Interviewer: The target is a bacterial toxin, and the binder is a small designed protein.
Target sequence: MVKRIEYSKEKDEWLRKKRNISFQDVIEKIEKGEIISDQPHPNKERYSNQRIYVLFLNNYVYVVPYIETEKKIFLKTVYPNRKFTKQYLKGGKNEKEKI
Starting binder sequence: MSEFLKFESSDPDDQVFEFDKKVDDMGAERLLEVQREILEAGKRIESVSELRFLLILMDILAAWVAQQDPALKPEADRLADAFEAILEERERQQ

In silico complex, binder last:
Amino acid sequence: MVKRIEYSKEKDEWLRKKRNISFQDVIEKIEKGEIISDQPHPNKERYSNQRIYVLFLNNYVYVVPYIETEKKIFLKTVYPNRKFTKQYLKGGKNEKEKI
Amino acid sequence: MSEFLKFESSDPDDQVFEFDKKVDDMGAERLLEVQREILEAGKRIESVSELRFLLILMDILAAWVAQQDPALKPEADRLADAFEAILEERERQQ
């Protein structure tokens, strides 16, 4: 059973207007399995019990922090990441080998 | 501490979004000035957790500098790399 993916409509509208990025773009990547990484948030003290998706959008790598329950995934926000962008573009080897 | 680092929400993900909104109207040179301010602040910060949060903000700034003025991308990248080096050093000390 596929979990519902939810997000803030207010944040989504702002991101689309100002940054040309949307949670719909993120959801499309997740549903197609086009995710570089799905891992715990590296800053555990500030982001306790959150995970991140790492994915490629608009020729750049973005981080999407999220919370997961039994029934849903809530996407918190989306922002660029230089370290992952350098790693992904340099080798292309950080792309997935999984679903 | 700079005004752009004061947030209404206590949720770090909301704070990143608030920051992105605060810098939206800035031109590339002003974005670079903010990067320099965050870099200088990072030199005085010992907390790895705080530095990791500020790196998110540095990455946002660097991305928007490059988008607004590609000629300034090398400078924005240099400032972000310098911040990453500070974080990496602090991580080794823990």

Designer: The structures and the effects on binding discussed here are all computed, the effects from a structure prediction model's scoring of the interface; nothing is measured.

Interviewer: Can you tell me whether Asp20Ala improves or worsens binding to the target?

Designer: Neither; it is predicted to be neutral, so the starting design remains the parent. Asp20 is on the binder's first helix, where it packs on the target's Trp14, pairs its negative charge with Arg19 and makes a backbone hydrogen bond to Arg19. Ala20 keeps only the Trp14 packing. The binder's nearby Asp24 also forms a salt bridge with Arg19, which may be why the loss costs little.

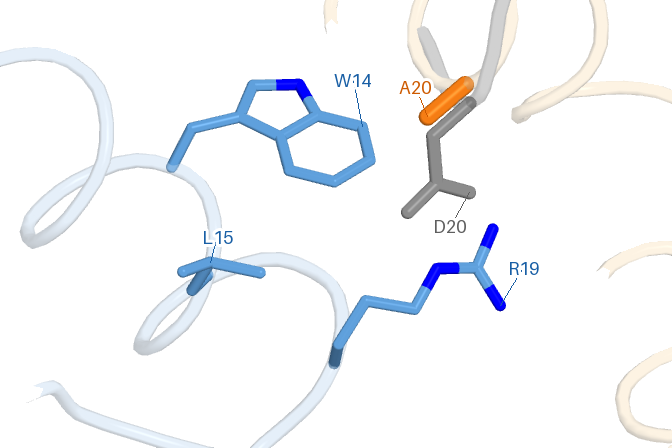
Asp20Ala, with the old side chain in gray, the new one in orange and the target's Trp14, Leu15 and Arg19 in blue. Throughout, dashed lines are the polar contacts of just the one model drawn; the text goes by what most predictions agree on, which may be fewer bonds.

Interviewer: Does the variant combining Phe53Gln and Ala80Gly strengthen how the binder holds onto the target?

Designer: Yes, it is predicted to strengthen binding, and it becomes the new parent. Phe53, on the third helix, packs on the target's Arg46. Gln53 keeps that contact, also packs on Tyr47 and hydrogen-bonds to it. On the fourth helix, Ala80 packs on Arg82, while Gly80 makes a backbone hydrogen bond to the same residue. A polar side chain plausibly suits the Arg46 and Tyr47 surface better than a greasy ring, but the two substitutions come together, so neither can take the credit.

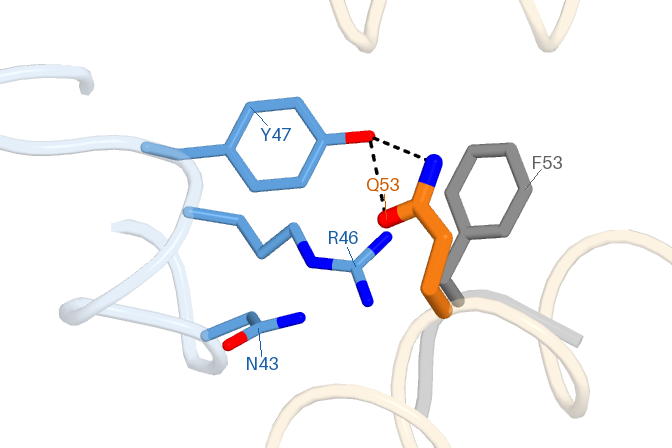
Phe53Gln, shown with the target's Asn43, Arg46 and Tyr47.

Interviewer: Would you expect Asp13Ser to help this binder engage the target?

Designer: No, predicted engagement seems unaffected, and the parent stays. Asp13, near the start of the first helix, packs on the target's Tyr47, Pro65 and Lys76, hydrogen-bonds to Gln50 and forms a salt bridge with Lys76. Ser13 keeps the hydrogen bond and the packing on Pro65 and Lys76, but loses Tyr47 and the charge pairing. The binder's Asp14 now pairs with Lys76 instead, which probably softens the loss.

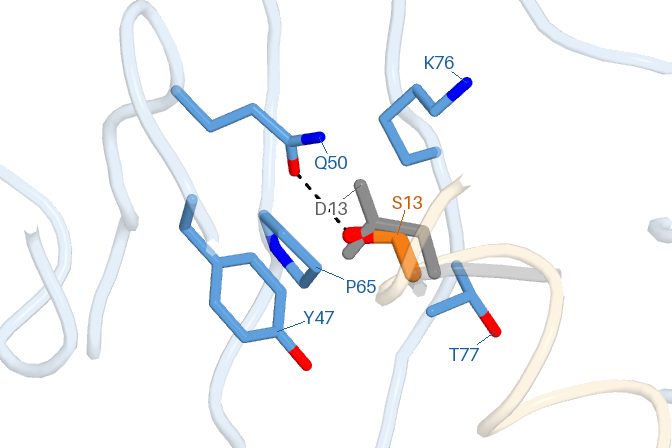
Asp13Ser, shown with the target's Tyr47, Gln50, Pro65, Lys76 and Thr77.

Interviewer: What does Arg52Tyr do to binding?

Designer: Nothing notable; predicted binding holds steady, and the parent is unchanged. Arg52 sits on the third helix against the target's Asn43. Tyr52 still packs there and reaches Pro42 as well. Elsewhere, the binder's Lys21 gains a salt bridge with Glu10, while Phe17 loses its packing on Leu15. These gains and losses may roughly cancel.

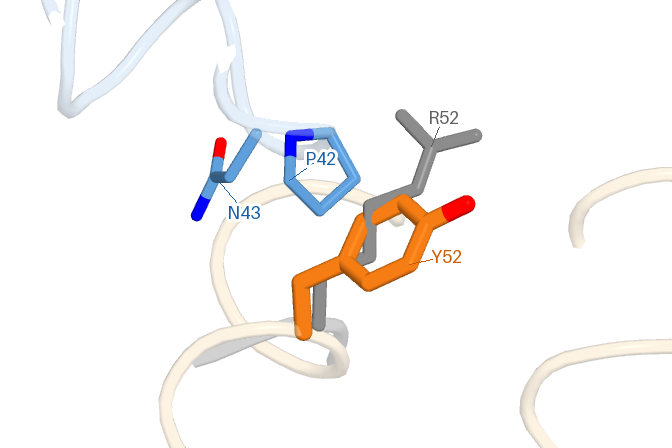
Arg52Tyr, shown with the target's Pro42 and Asn43.

Interviewer: Does pairing Phe17Trp with Lys21Leu improve binding to the target?

Designer: No, it is predicted to make binding much worse, so the parent stays. Both residues are on the first helix. Phe17 packs on the target's Lys11, Trp14 and Leu15, and Lys21 packs on Trp14. In the variant the binder settles in a shifted pose: Trp17 has no lasting contact with the target, and Leu21 only grazes Lys18. Tryptophan is larger than phenylalanine and may not fit the same space, but the pair can't be separated here.

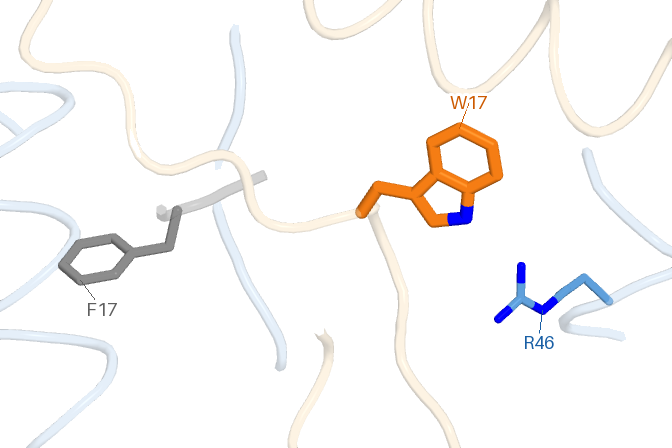
Phe17Trp, with the old binder laid onto the new pose and the target's Arg46 drawn.

Interviewer: Can you tell me whether Glu84Thr improves or worsens binding to the target?

Designer: Neither; the prediction is neutral, and the parent carries on. Glu84, on the fourth helix, forms salt bridges with the target's Arg82 and Lys86. Thr84 is uncharged and makes only slight contact with Arg82. The binder's Asp77 and Asp81 also pair with Arg82, and Asp81 with Lys86, so the remaining acids probably cover for it.

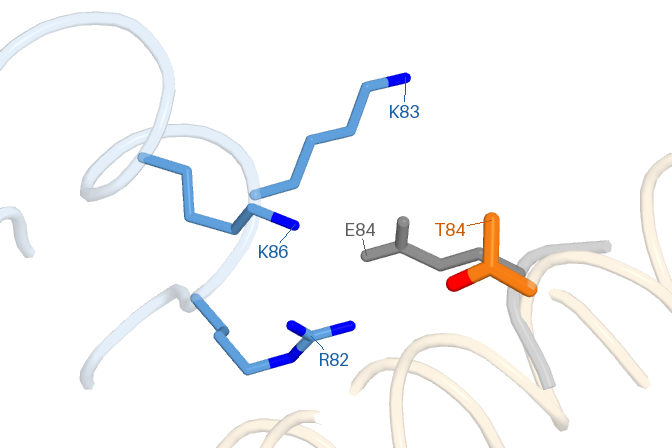
Glu84Thr, shown with the target's Arg82, Lys83 and Lys86.

Interviewer: Does Pro12Tyr strengthen how the binder holds onto the target?

Designer: No, predicted binding stays roughly where it was, and so does the parent. Pro12 opens the first helix and packs on the target's Arg46 and Tyr47. Tyr12 packs on the same two residues. The bigger aromatic ring reaches no new part of the target, which fits the flat result.

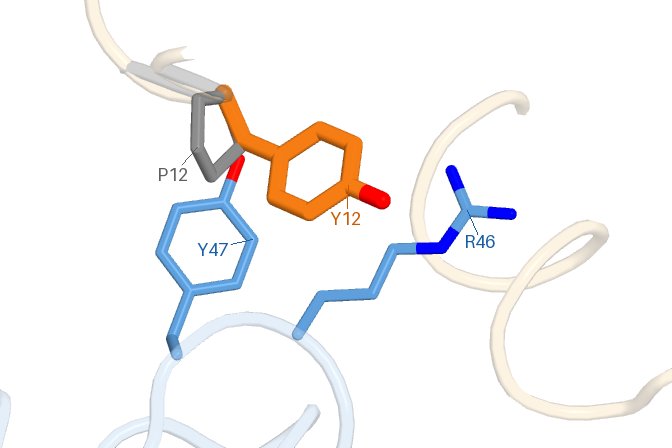
Pro12Tyr, shown with the target's Arg46 and Tyr47.

Interviewer: Would you expect Glu50Lys to help this binder engage the target?

Designer: No, engagement is predicted to be about the same, and the parent is kept. Glu50 is on the third helix, at the fringe of the interface, with only a marginal contact to the target's Arg46. Lys50 is just as marginal. Even a reversal of charge seems to matter little when the side chain is hardly engaged.

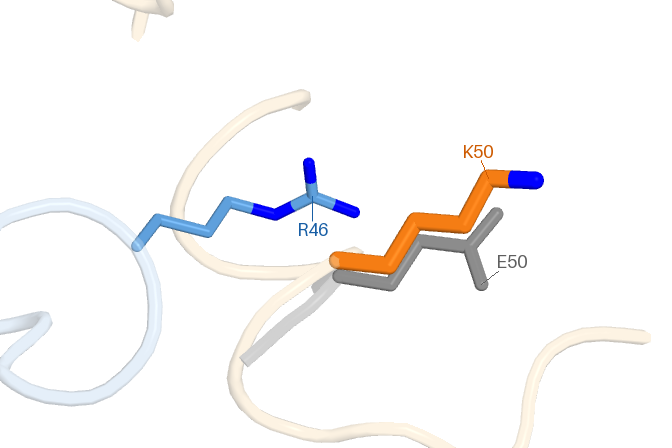
Glu50Lys, shown with the target's Arg46.

Interviewer: What does the combination of Lys21Met and Asp77Gln do to binding?

Designer: It is predicted to weaken binding severely, and the parent stays. In the parent, Lys21 packs on the target's Trp14 from the first helix, and Asp77 forms a salt bridge with Arg82 from the fourth. The model can't place the variant on the target with any confidence, so there are no new contacts to interpret. Both substitutions remove a charge, but which one does the damage is unresolved.

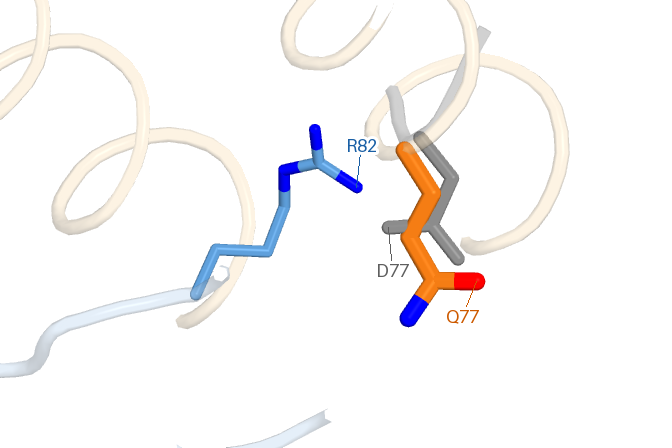
Asp77Gln, with the variant laid onto the parent's pose and the target's Arg82 drawn.

Interviewer: Does Ile56Glu improve binding to the target?

Designer: No, it is predicted to make binding worse, so the parent stands. Ile56, on the third helix, packs on the target's Tyr79. Glu56 hydrogen-bonds to Tyr47 and Tyr79 instead, while the binder's Gln53 gives up Tyr47 and hydrogen-bonds to Arg46. The new polar contacts apparently don't make up for placing a charge where a greasy side chain packed on an aromatic ring.

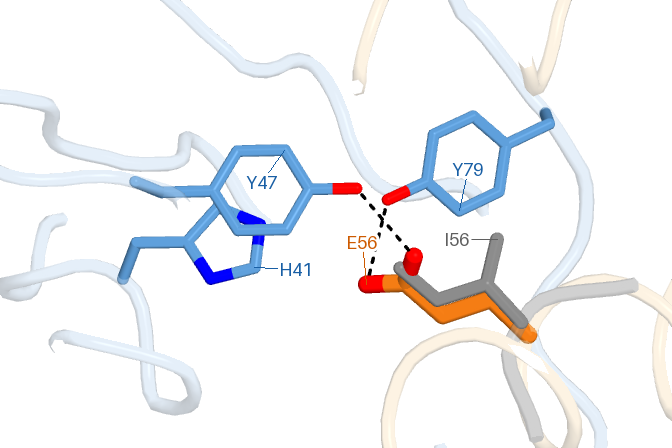
Ile56Glu, shown with the target's His41, Tyr47 and Tyr79.

Interviewer: Can you tell me whether Trp64Gly improves or worsens binding to the target?

Designer: It is predicted to improve it, and this variant becomes the new parent. Trp64, on the third helix, packs on the target's Arg19 and Pro80; Gly64 has no side chain and no lasting contact. Around it, the binder's Asp24 now packs on Arg19 and Glu88 forms a salt bridge with Lys83, although Asp59 loses its salt bridge with Arg82. Removing a bulky ring may let neighboring residues sit better, but the contacts don't fully account for the gain.

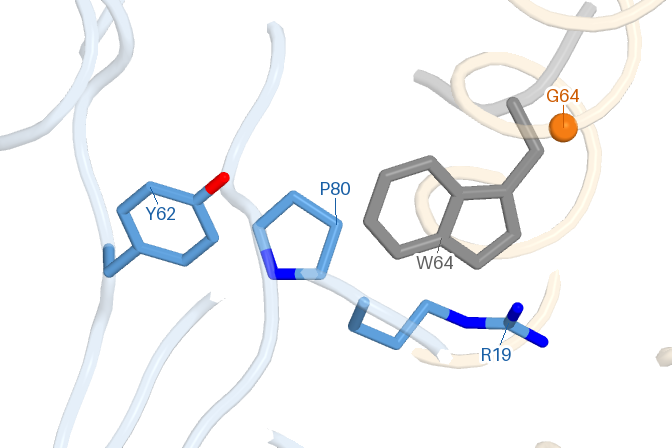
Trp64Gly, shown with the target's Arg19, Tyr62 and Pro80.

Interviewer: Does Glu84Gln strengthen how the binder holds onto the target?

Designer: No, binding is predicted to stay about level, and the parent is unchanged. Glu84 again pairs with the target's Arg82 and Lys86. Gln84 is close in size but uncharged, and has only a faint contact with Lys83. As with Glu84Thr, the other acids on the fourth helix probably compensate.

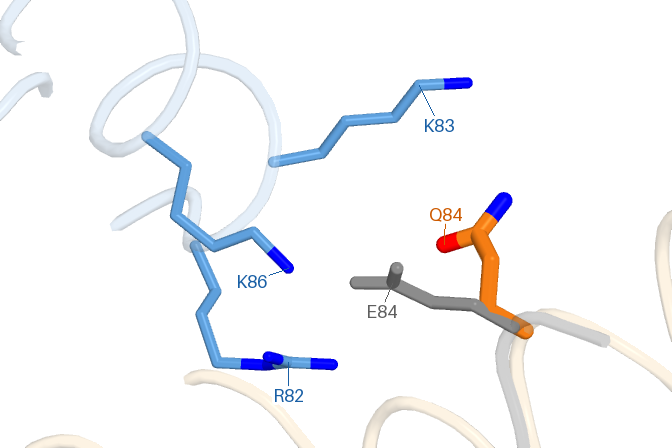
Glu84Gln, shown with the target's Arg82, Lys83 and Lys86.

Interviewer: Would you expect Asp59Asn to help this binder engage the target?

Designer: No, the predicted effect is negligible, and the parent stays. Asp59, on the third helix, packs on the target's Asn81 and Arg82, and its side chain hydrogen-bonds to Arg82's backbone. Asn59 keeps that hydrogen bond and the Asn81 packing. The parent's Asp59 has no salt bridge to lose, so giving up its charge plausibly costs little.

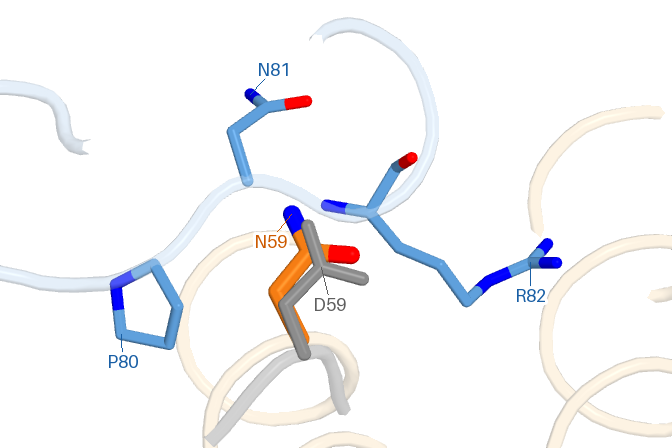
Asp59Asn, shown with the target's Pro80, Asn81 and Arg82.

Interviewer: What does Asp24Leu do to binding?

Designer: It is predicted to weaken binding drastically, so the parent is retained. Asp24, on the first helix, packs on the target's Trp14, Lys18 and Arg19 and forms salt bridges with the latter two. Leu24 only skims Lys18. The whole pose moves, and the binder's Pro12 and Val16 lose their packing on Tyr47 and Tyr79. An uncharged side chain can't pair with two positive residues, which is the likeliest reason.

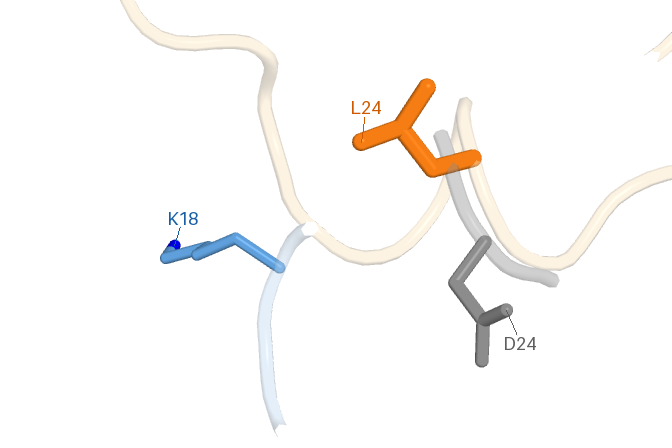
Asp24Leu, with the old binder laid onto the new pose and the target's Lys18 drawn.

Interviewer: Does Glu50Ala improve binding to the target?

Designer: No, it's predicted to be roughly neutral, and the parent holds. Like Glu50, Ala50 has little more than a passing contact with the target's Arg46. The binder's Ser49 gains a hydrogen bond to Arg46, without a visible benefit. This agrees with Glu50Lys: the position seems too peripheral to matter much.

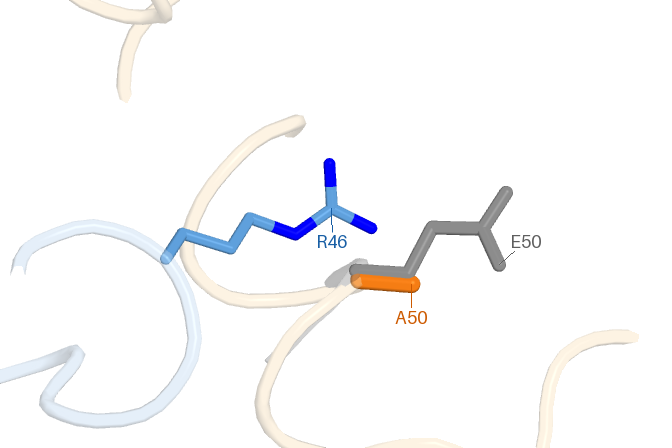
Glu50Ala, shown with the target's Arg46.

Interviewer: Can you tell me whether Lys21Leu together with Asp81Phe improves or worsens binding to the target?

Designer: It is predicted to worsen it greatly, and the parent stays. Lys21 now forms a salt bridge with the target's Glu10 as well as packing on Trp14, and Asp81, on the fourth helix, pairs with Arg82 and Lys86. The variant has no reliably predicted placement on the target. Both substitutions swap a charge for a greasy side chain, a poor match for charged partners, but their separate shares are unknown.

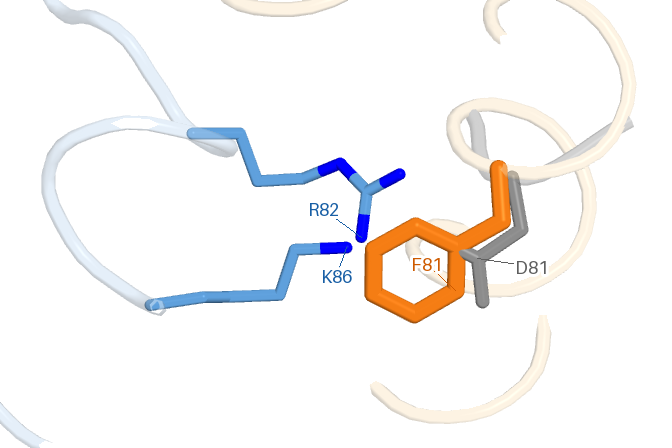
Asp81Phe, with the variant laid onto the parent's pose and the target's Arg82 and Lys86 drawn.

Interviewer: Does the pair Asp77Asn and Asp81Glu strengthen how the binder holds onto the target?

Designer: No, predicted binding is much the same, and the parent remains. Asn77 loses the salt bridge with the target's Arg82, keeping only a light touch. Glu81 keeps the one with Lys86 but not the one with Arg82. The binder's Gly80 and Glu84 also lose contacts here. The contacts alone would suggest some cost, so they don't explain why the result is level.

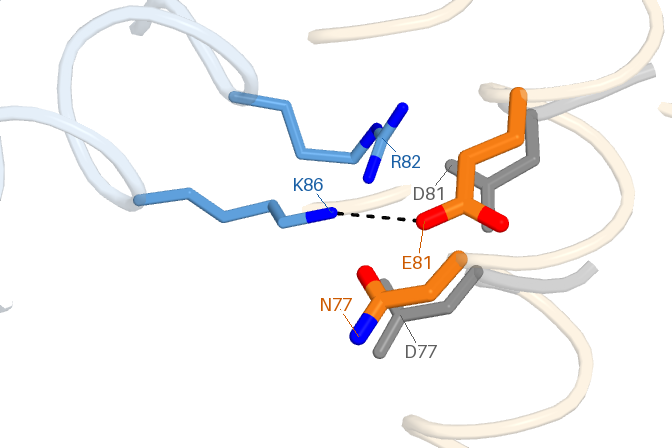
Asp77Asn and Asp81Glu, shown with the target's Arg82 and Lys86.

Interviewer: Would you expect Asp81Ala to help this binder engage the target?

Designer: No, engagement is predicted to be unchanged, as is the parent. Ala81 gives up both salt bridges, with the target's Arg82 and Lys86, and is left with a glancing contact to Arg82. Asp77 still pairs with Arg82, which may be enough to absorb the loss of one acid.

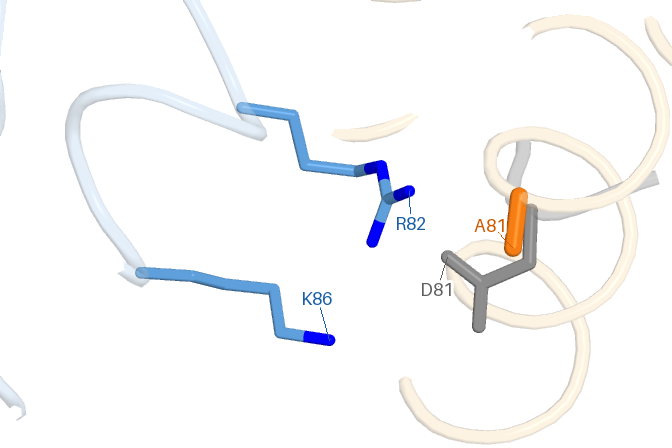
Asp81Ala, shown with the target's Arg82 and Lys86.

Interviewer: What does Asp13Ile combined with Ile56Val do to binding?

Designer: It is predicted to weaken binding, so the parent stands. Ile13 keeps the packing on the target's Tyr47, Pro65, Lys76 and Thr77, but loses the hydrogen bond to Gln50 and the salt bridge with Lys76. Val56 still packs on Tyr79. The lost polar contacts at 13 are a likely cause, since Ser13 kept that hydrogen bond and came out level, but the smaller Val56 may contribute.

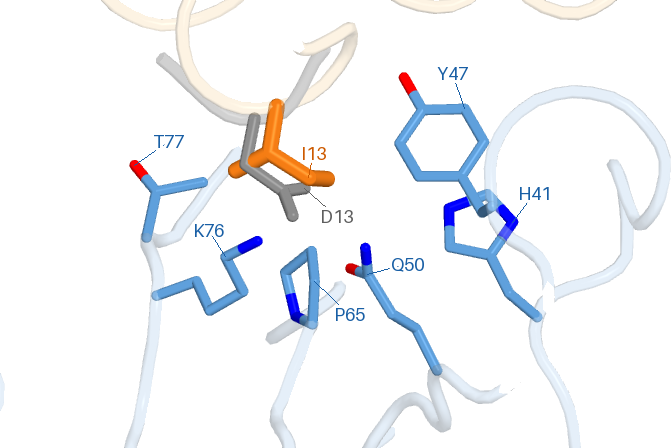
Asp13Ile, shown with the target's His41, Tyr47, Gln50, Pro65, Lys76 and Thr77.

Interviewer: Which design is best overall, then?

Designer: The parent that stands at the end, carrying Phe53Gln, Ala80Gly and Trp64Gly. It is predicted to bind far better than the starting design, with a confidently modelled interface.
Final binder sequence: MSEFLKFESSDPDDQVFEFDKKVDDMGAERLLEVQREILEAGKRIESVSELRQLLILMDILAAGVAQQDPALKPEADRLGDAFEAILEERERQQ

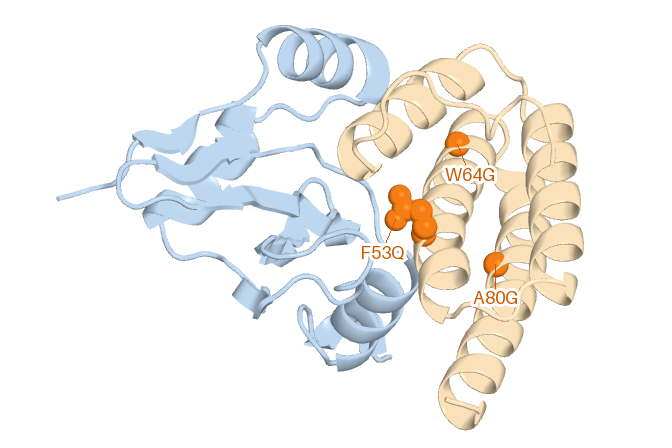
The whole final complex, with the target in pale blue, the binder in pale orange and the side chains that differ from the start as orange spheres.

Interviewer: What does this target want from a binder?

Designer: On the first helix, the predictions favor an acid at 24, facing the target's Lys18 and Arg19; leucine there is very costly. They favor keeping Phe17 and Lys21 around Trp14. Every variant that replaces Lys21 with a greasy residue does far worse, though always alongside a second substitution. Position 13 favors a side chain that can hydrogen-bond to Gln50: aspartate and serine score alike, while isoleucine, tested only with Ile56Val, does worse.

On the third helix, position 56 favors a greasy side chain against Tyr79, not a charged one. Glutamine at 53 looks suited to Arg46 and Tyr47, though it arrived with Ala80Gly. Position 64 favors glycine over bulky tryptophan.

On the fourth helix, acids at 77, 81 and 84 face Arg82 and Lys86. The predictions tolerate losing the charge at 81 or 84 singly, so the group seems to matter more than either one. What they advise against is greasy side chains where the target presents charge, and a charge where it presents Tyr79.